How does a small protein grip a surface where greasy and charged groups lie side by side? This site, on a hemerythrin-like domain-containing protein from an Ignavibacteriales bacterium, mixes aromatic and aliphatic side chains with lysines, arginines and an aspartate. A binder must cover the nonpolar parts without stranding charges away from water.

Target sequence: MTFIEITESEILNINTIDTQHIKIVELLNKLHDQLGAKFEEESKRLLIELKDTLREHFDTEEDLMKEHKYVNYFSHKLEHDRFFNKVKSYITEVDRGKIKLDLEFLKSAKRWFFNHFTLNDKKCAEFLLSKGVTH

Starting 80-residue minibinder: QLYEEFERLEDRFARLLEKLNPISEEDFDKIFRLYERYYEIYQRVMDADDDDDDDEEEDEDFKEMIKILEELAKMLKAAQ

Predicted starting complex, target first:
């Protein structure tokens, strides 16, 4: 049973962005499979990979929005910055042994991903496609 | 306290952005330049350790972010 499934309704038709969304979902599903694991090393590795993938993905969207002077750039980036900070803080707490990977973080990330997609990414993709950006 | 004031101003900035009407390219460039400066400081603060050696420097970063958020709010309102 898959924790997060991307369907055709979550495809924006901007190849690089779609590829990055798929990878983020795959990482969240791998993290979900690690819940309750006896050893924490794989969970910590996957969290770092998630952070790095999010950084790359947010940079990709933000660079495109900035290049085309998209008016919603600022609100879209603020959403990225707030979430990225939460992920970094969570990883720090896990790395310090203060907390362990838990279902509540993964549920929060899943909710953030779909809300951000619905409220921000769809509009951004429509704008970028109107400017001829397809990859 | 600085952190609480920062959070309040960041929330106000977020609300202003949610209601932002289309702006000129000139206004976009001005706001972008100031936001970019805010983001540099923000990233420095968020990347900092809990090490106490730089507490005074971190306070100055929060004060600068607060000043920039206030200026950004003024620019957003003027651009409407």
């Amino acid at each position: 049973m898959t924790f997060i499934e991307i369907t055709e309704s979550e495809i924006l038709n901007i190849n690089t962005i779609d590829t990055q969304h798929i990878k983020i979902v795959e990482l969240l599903n791998k993290l979900h499979d690690q819940l309750g694991a006896k050893f924490e090393e794989e969970s910590k590795r996957l969290l770092i990979e998630l952070k790095d993938t999010l950084r790359e993905h947010f940079d990709t969207e933000e660079d495109l929005m900035k290049e085309h002077k998209y008016v919603n750039y600022f609100s879209h980036k603020l959403e990225h910055d707030r979430f990225f900070n939460k992920v970094k803080s969570y990883i720090t707490e896990v790395d310090r042994g203060k907390i362990k990977l838990d279902l509540e973080f993964l549920k929060s990330a899943k909710r953030w991903f779909f809300n951000h997609f619905t409220l921000n990414d769809k509009k951004c993709a429509e704008f970028l496609l109107s400017k001829g950006v397809t990859h | 306290q600085l952190y609480e004031e920062f959070e309040r101003l960041e929330d106000r900035f977020a609300r202003l952005l949610e209601k932002l009407n289309p702006i000129s390219e000139e206004d976009f460039d001005k706001i972008f330049r100031l936001y970019e400066r805010y983001y540099e400081i923000y990233q420095r603060v968020m990347d900092a350790d809990d090490d106490d050696d730089d507490d005074e420097e971190e306070d100055e970063d929060f004060k600068e972010m607060i000043k920039i958020l206030e200026e950004l709010a003024k620019m957003l309102k003027a651009a409407q």

Every structure and binding effect here is a computer prediction, not a measurement. Each candidate is compared with the baseline, the best design so far. Changed residues belong to the binder, and the partners they touch belong to the target.

What do E10K and Y39A do? E10 grazes target L78 and R82, while Y39, on helix 2, rests against K77 and D81.

Result: No real difference in binding is expected, and the baseline stays. K10 finds no lasting partner, A39 only brushes K77, and binder Y35 loses its hydrogen bond to D81. Neither original side chain seems essential, though opposing effects could cancel.

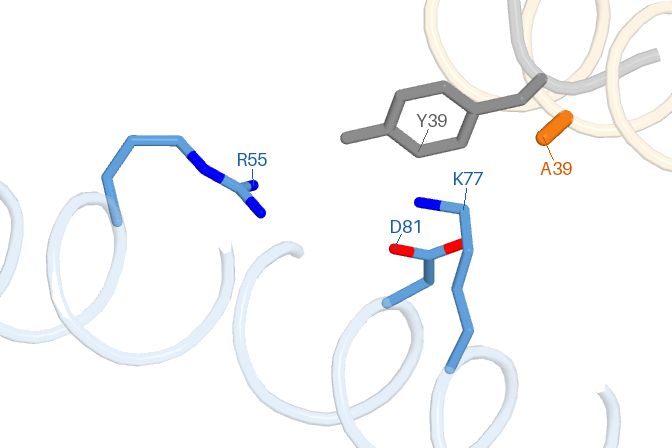
Y39A near target K77 and D81, with the old side chain gray, the new one orange and target residues blue. In every panel, a dashed line is a polar contact in that particular model; only those that persist from model to model count as bonds in the text.

How does F32M fare, on helix 2 where the phenylalanine lies against target K66, Y73 and F74?

Result: This change is expected to help and enters the baseline. M32 keeps the same partners, and binder E36 gains a salt bridge to K66. Methionine is still nonpolar but more flexible, which may let its neighbors settle better.

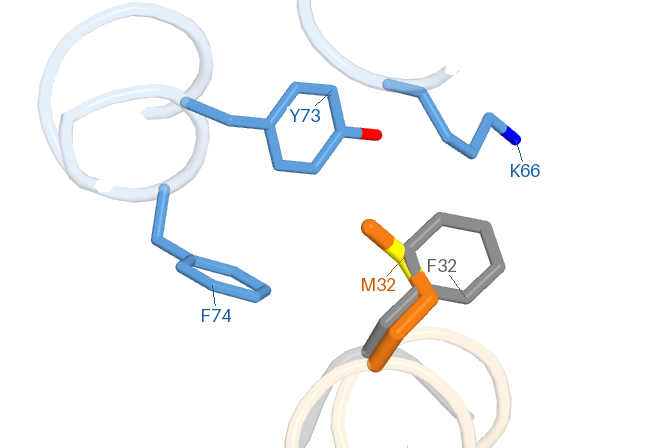
F32M with target K66, Y73 and F74.

What about L20F, in the loop after helix 1, where the leucine touches target V71?

Result: It is expected to hurt, so the baseline stands. The binder can no longer be placed reliably. Since phenylalanine is also hydrophobic, its size or shape is the likely problem.

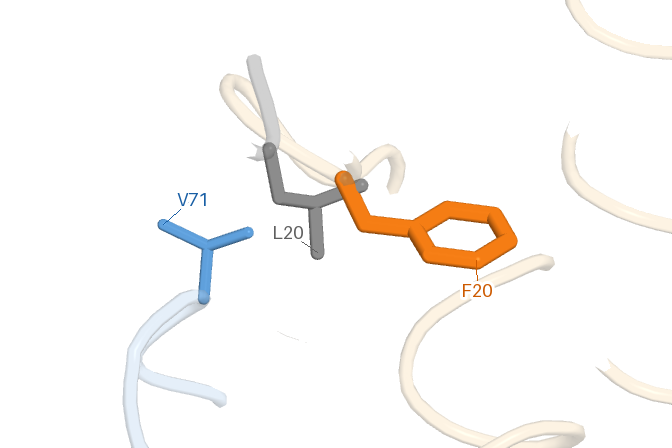
L20F near target V71, overlaid on the earlier design's pose.

What follows from L17T with Y35W? L17, on helix 1, contacts target F74 and S75, and Y35, on helix 2, contacts Y73, F74 and K77.

Result: The pair is expected to help greatly, and both changes are kept. T17 only skims N72 and S75, W35 retains the tyrosine's partners, and binder F13 and L76 now reach F74. The broader ring may cover the aromatic patch better while threonine makes room, but their shares cannot be separated.

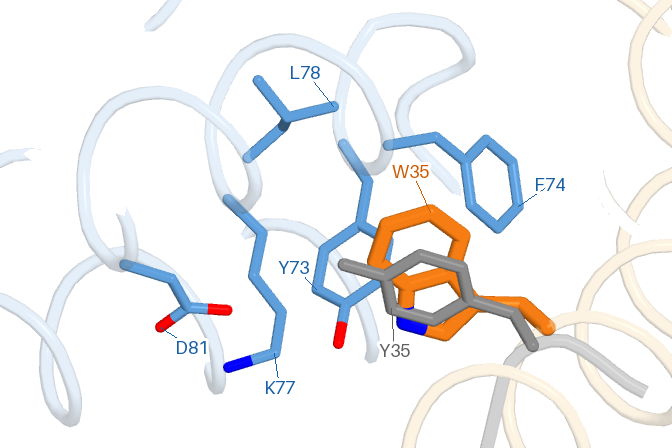
Y35W with target Y73, F74, K77, L78 and D81.

How do F28L and Y39R compare? F28, on helix 2, sits against target K69, Y70, Y73 and F74. Y39 hydrogen-bonds to K77 and touches D81.

Result: These changes are expected to hurt and are dropped. The binder shifts, and L28 loses Y70 and Y73. R39 forms a salt bridge with D81, but lost aromatic contact, or a positive charge beside K77, may outweigh it.

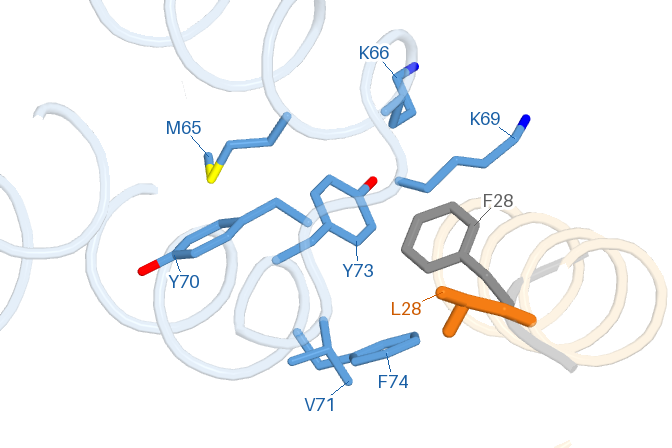
F28L with target K69, Y70, Y73, F74 and their neighbors.

What if L20V accompanies E25R? L20 touches target V71, and E25, early in helix 2, lies along K69.

Result: The baseline holds, as this candidate is expected to hurt binding. V20 still reaches V71, but R25 puts a positive charge next to K69, and binder F28 and W35 lose Y73. Repulsion is a plausible cause, though the shorter valine may contribute.

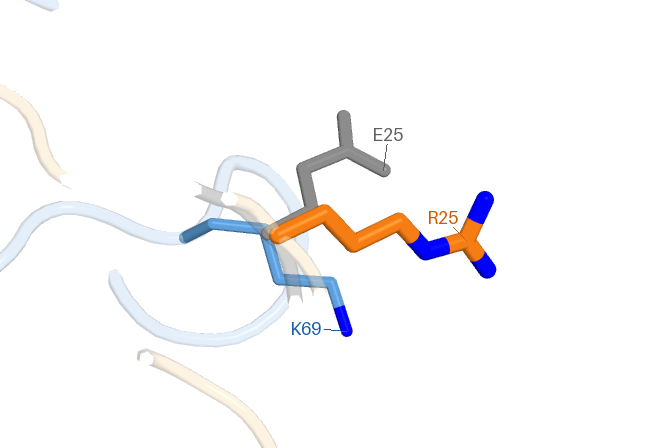
E25R beside target K69.

What happens with W35I and Y39N? W35 covers target Y73, F74 and K77, and Y39 meets K77 and D81.

Result: Together they are expected to hurt badly, and neither is kept. No dependable binding arrangement emerges. Because an earlier candidate tolerates alanine at 39, suspicion falls mainly on losing the large ring at 35.

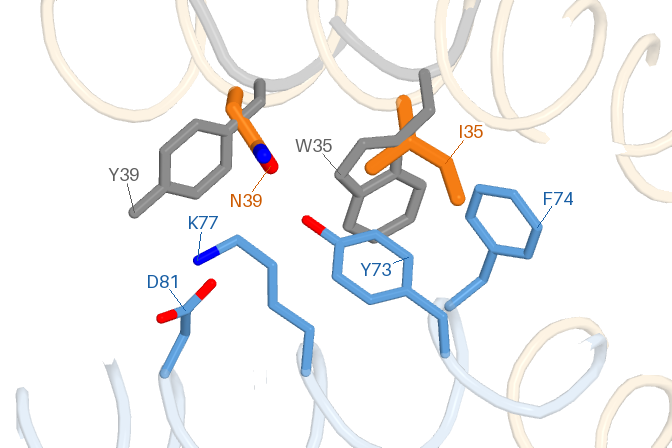
W35I and Y39N near target Y73, F74, K77 and D81, overlaid on the earlier design's pose.

Where do D29E and L76V lead? D29, on helix 2, forms a salt bridge with target K69, and L76, on helix 3, touches F74.

Result: Binding is expected to stay much the same, and the baseline is retained. E29 preserves the salt bridge, while V76 falls away from the target. Either acid seems to serve at 29, and the contact from 76 looks dispensable.

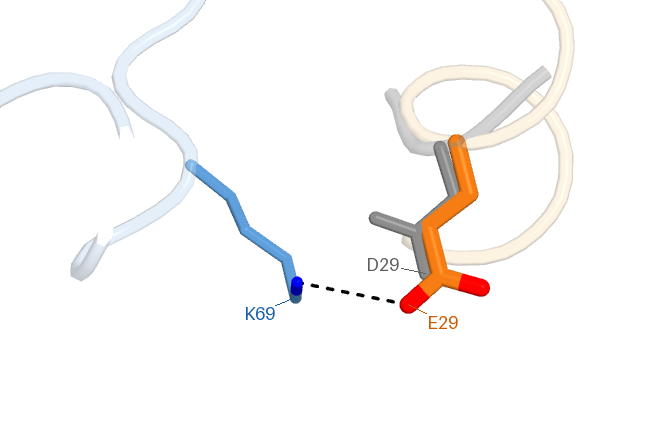
D29E beside target K69.

What comes of E10Y and E18D, both on helix 1? E10 leans on target L78, and E18 has a backbone hydrogen bond with K123.

Result: This combination is expected to help and becomes the baseline. Y10 contacts L78 and R82, D18 adds a salt bridge to K123, and binder E7 pairs with R82. A ring should suit leucine better than an acid does, but either change could supply the gain.

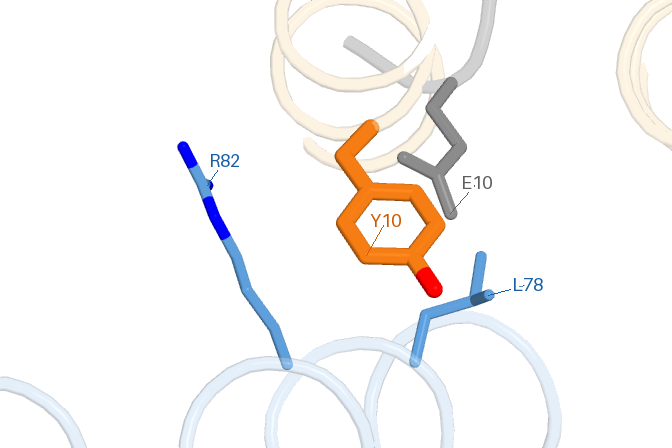
E10Y with target L78 and R82.

How does the binder take R15Q and L20N? R15, on helix 1, has no regular target partner, whereas L20 touches V71.

Result: The candidate is expected to hurt severely and is set aside. Its position on the target becomes uncertain. A polar amide facing valine is the likelier culprit, although R15 could matter to the binder's own fold.

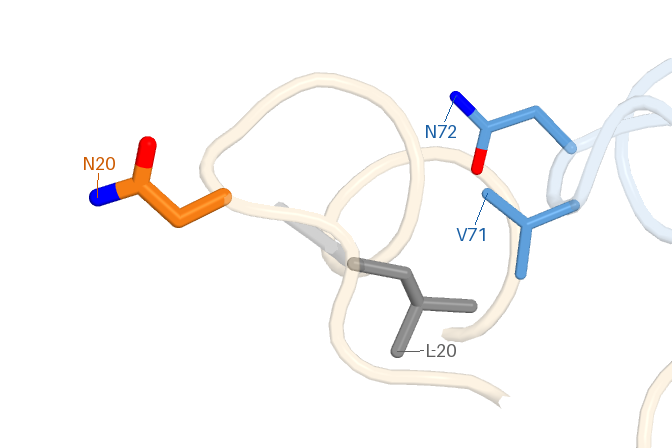
L20N near target V71 and N72, overlaid on the earlier design's pose.

What is the effect of E7M and E25G? E7, on helix 1, has a salt bridge to target R82, and E25 rests on K69.

Result: Removing both acids is expected to hurt, so they stay. M7 leaves the interface and G25 hardly reaches K69. The binder probably misses their attraction to this positive surface, and glycine may also loosen helix 2.

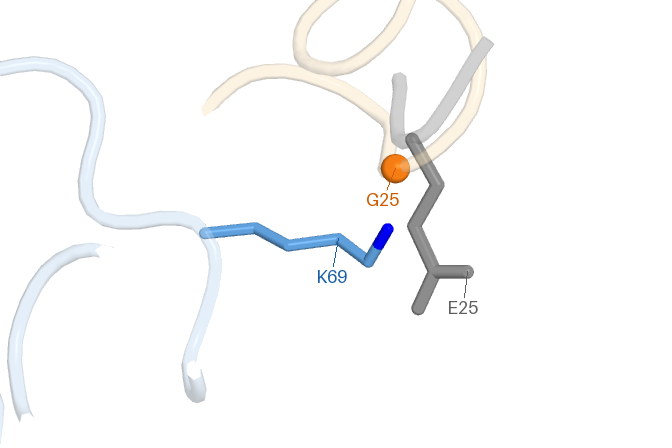
E25G beside target K69.

What about M32Q with W35E? Both original residues contact target Y73 and F74; M32 also meets K66, and W35 meets K77 and L78.

Result: They are expected to hurt a great deal and are discarded. The model gives no trustworthy placement. Polar groups here would probably give up water without covering the target's rings well, a cost that nearby lysines seem unable to repay.

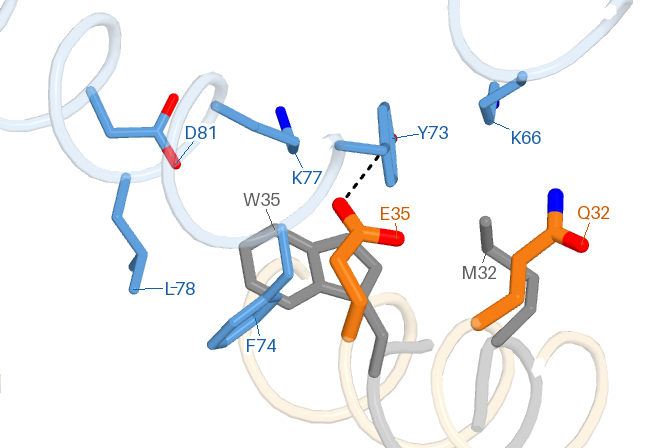
W35E and M32Q with target K66, Y73, F74, K77, L78 and D81.

How do F28Y and L76R turn out? F28 nestles among target K69, Y70, Y73 and F74, and L76 borders F74.

Result: This pair is expected to hurt sharply, leaving the baseline in place. How the binder would dock is unclear. The added hydroxyl may not fit at 28, or arginine may disturb the nonpolar packing around 76.

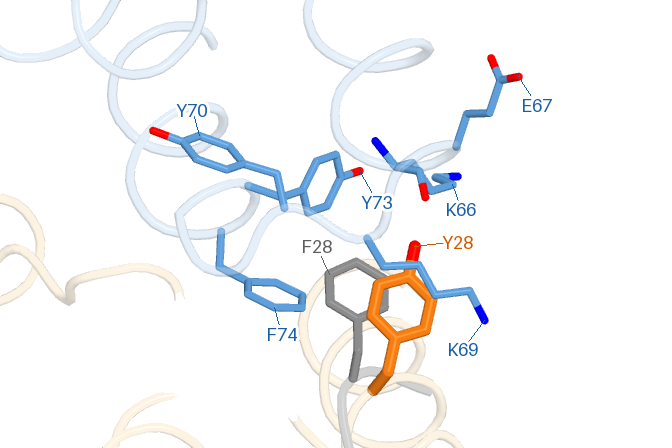
F28Y near target K69, Y70, Y73 and F74, overlaid on the earlier design's pose.

What do D11E and Y39D bring? D11, on helix 1, forms a salt bridge with target R82, and Y39 hydrogen-bonds to K77.

Result: The two are expected to help and join the baseline. E11 keeps R82, although binder E7 and Y10 lose it, and W35 gains a hydrogen bond to Y73. D39 forms a salt bridge with K77, which may outweigh its closeness to the negative D81. The longer acid at 11 could also contribute.

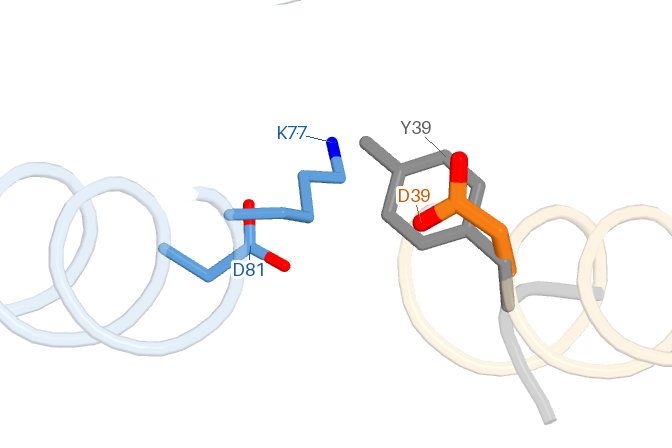
Y39D with target K77 and D81.

What if W35F is paired with D47N? W35 hydrogen-bonds to target Y73 and also touches F74, K77 and L78. D47, further along helix 2, has a salt bridge to K88.

Result: The swaps are expected to hurt and are not adopted. F35 touches the same residues but cannot donate the hydrogen bond, and N47 holds K88 with only a hydrogen bond. Either weakened interaction could explain the decline.

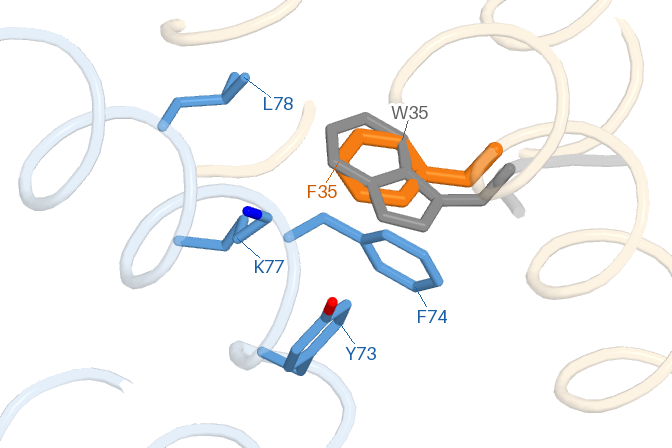
W35F with target Y73, F74, K77 and L78.

How do A14R and D50G play out? A14, on helix 1, just reaches target L78, and D50, in a loop, grazes R96.

Result: They are expected neither to help nor to hurt, so the baseline remains. R14 lies against L78 and forms a salt bridge with E79, but crowds the positive R82, which binder E11 no longer pairs with. G50 makes no lasting contact. One salt bridge seems simply to replace another.

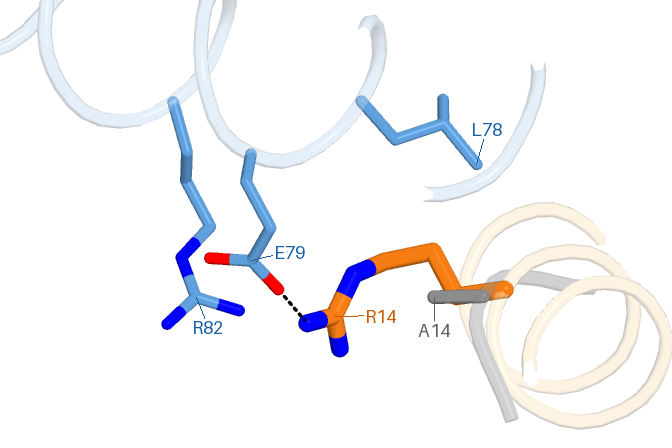
A14R with target L78, E79 and R82.

Which design comes out best? It carries E10Y, D11E, L17T, E18D, F32M, Y35W and Y39D, and is predicted to bind far better than the start, with a confidently modelled interface.

Final sequence: QLYEEFERLYERFARLTDKLNPISEEDFDKIMRLWERYDEIYQRVMDADDDDDDDEEEDEDFKEMIKILEELAKMLKAAQ

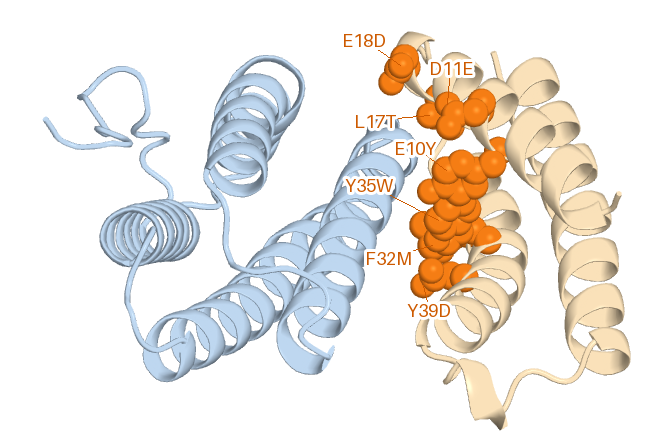
The final complex, with the target pale blue, the binder pale orange and side chains that differ from the start as orange spheres.

What does this target want from a binder? The predictions favor a nonpolar center on helix 2, laid over target Y73 and F74: phenylalanine at binder position 28, flexible methionine at 32 and tryptophan, with its broad ring and hydrogen-bond donor, at 35. They also favor leucine at 20 against target V71, a small threonine at 17 near F74 and S75, and tyrosine at 10 against L78.

Around that center they favor acids facing the target's positive residues: binder 11 toward R82, 25 and 29 toward K69, 36 toward K66, 39 toward K77 and 47 toward K88. Most of these preferences come from paired changes or from contacts alone, so individual contributions remain uncertain.

The predictions argue against polar side chains at binder positions 20, 28, 32 and 35, a bulky ring at 20, smaller residues at 28 or 35, and positive charges placed beside the target's lysines.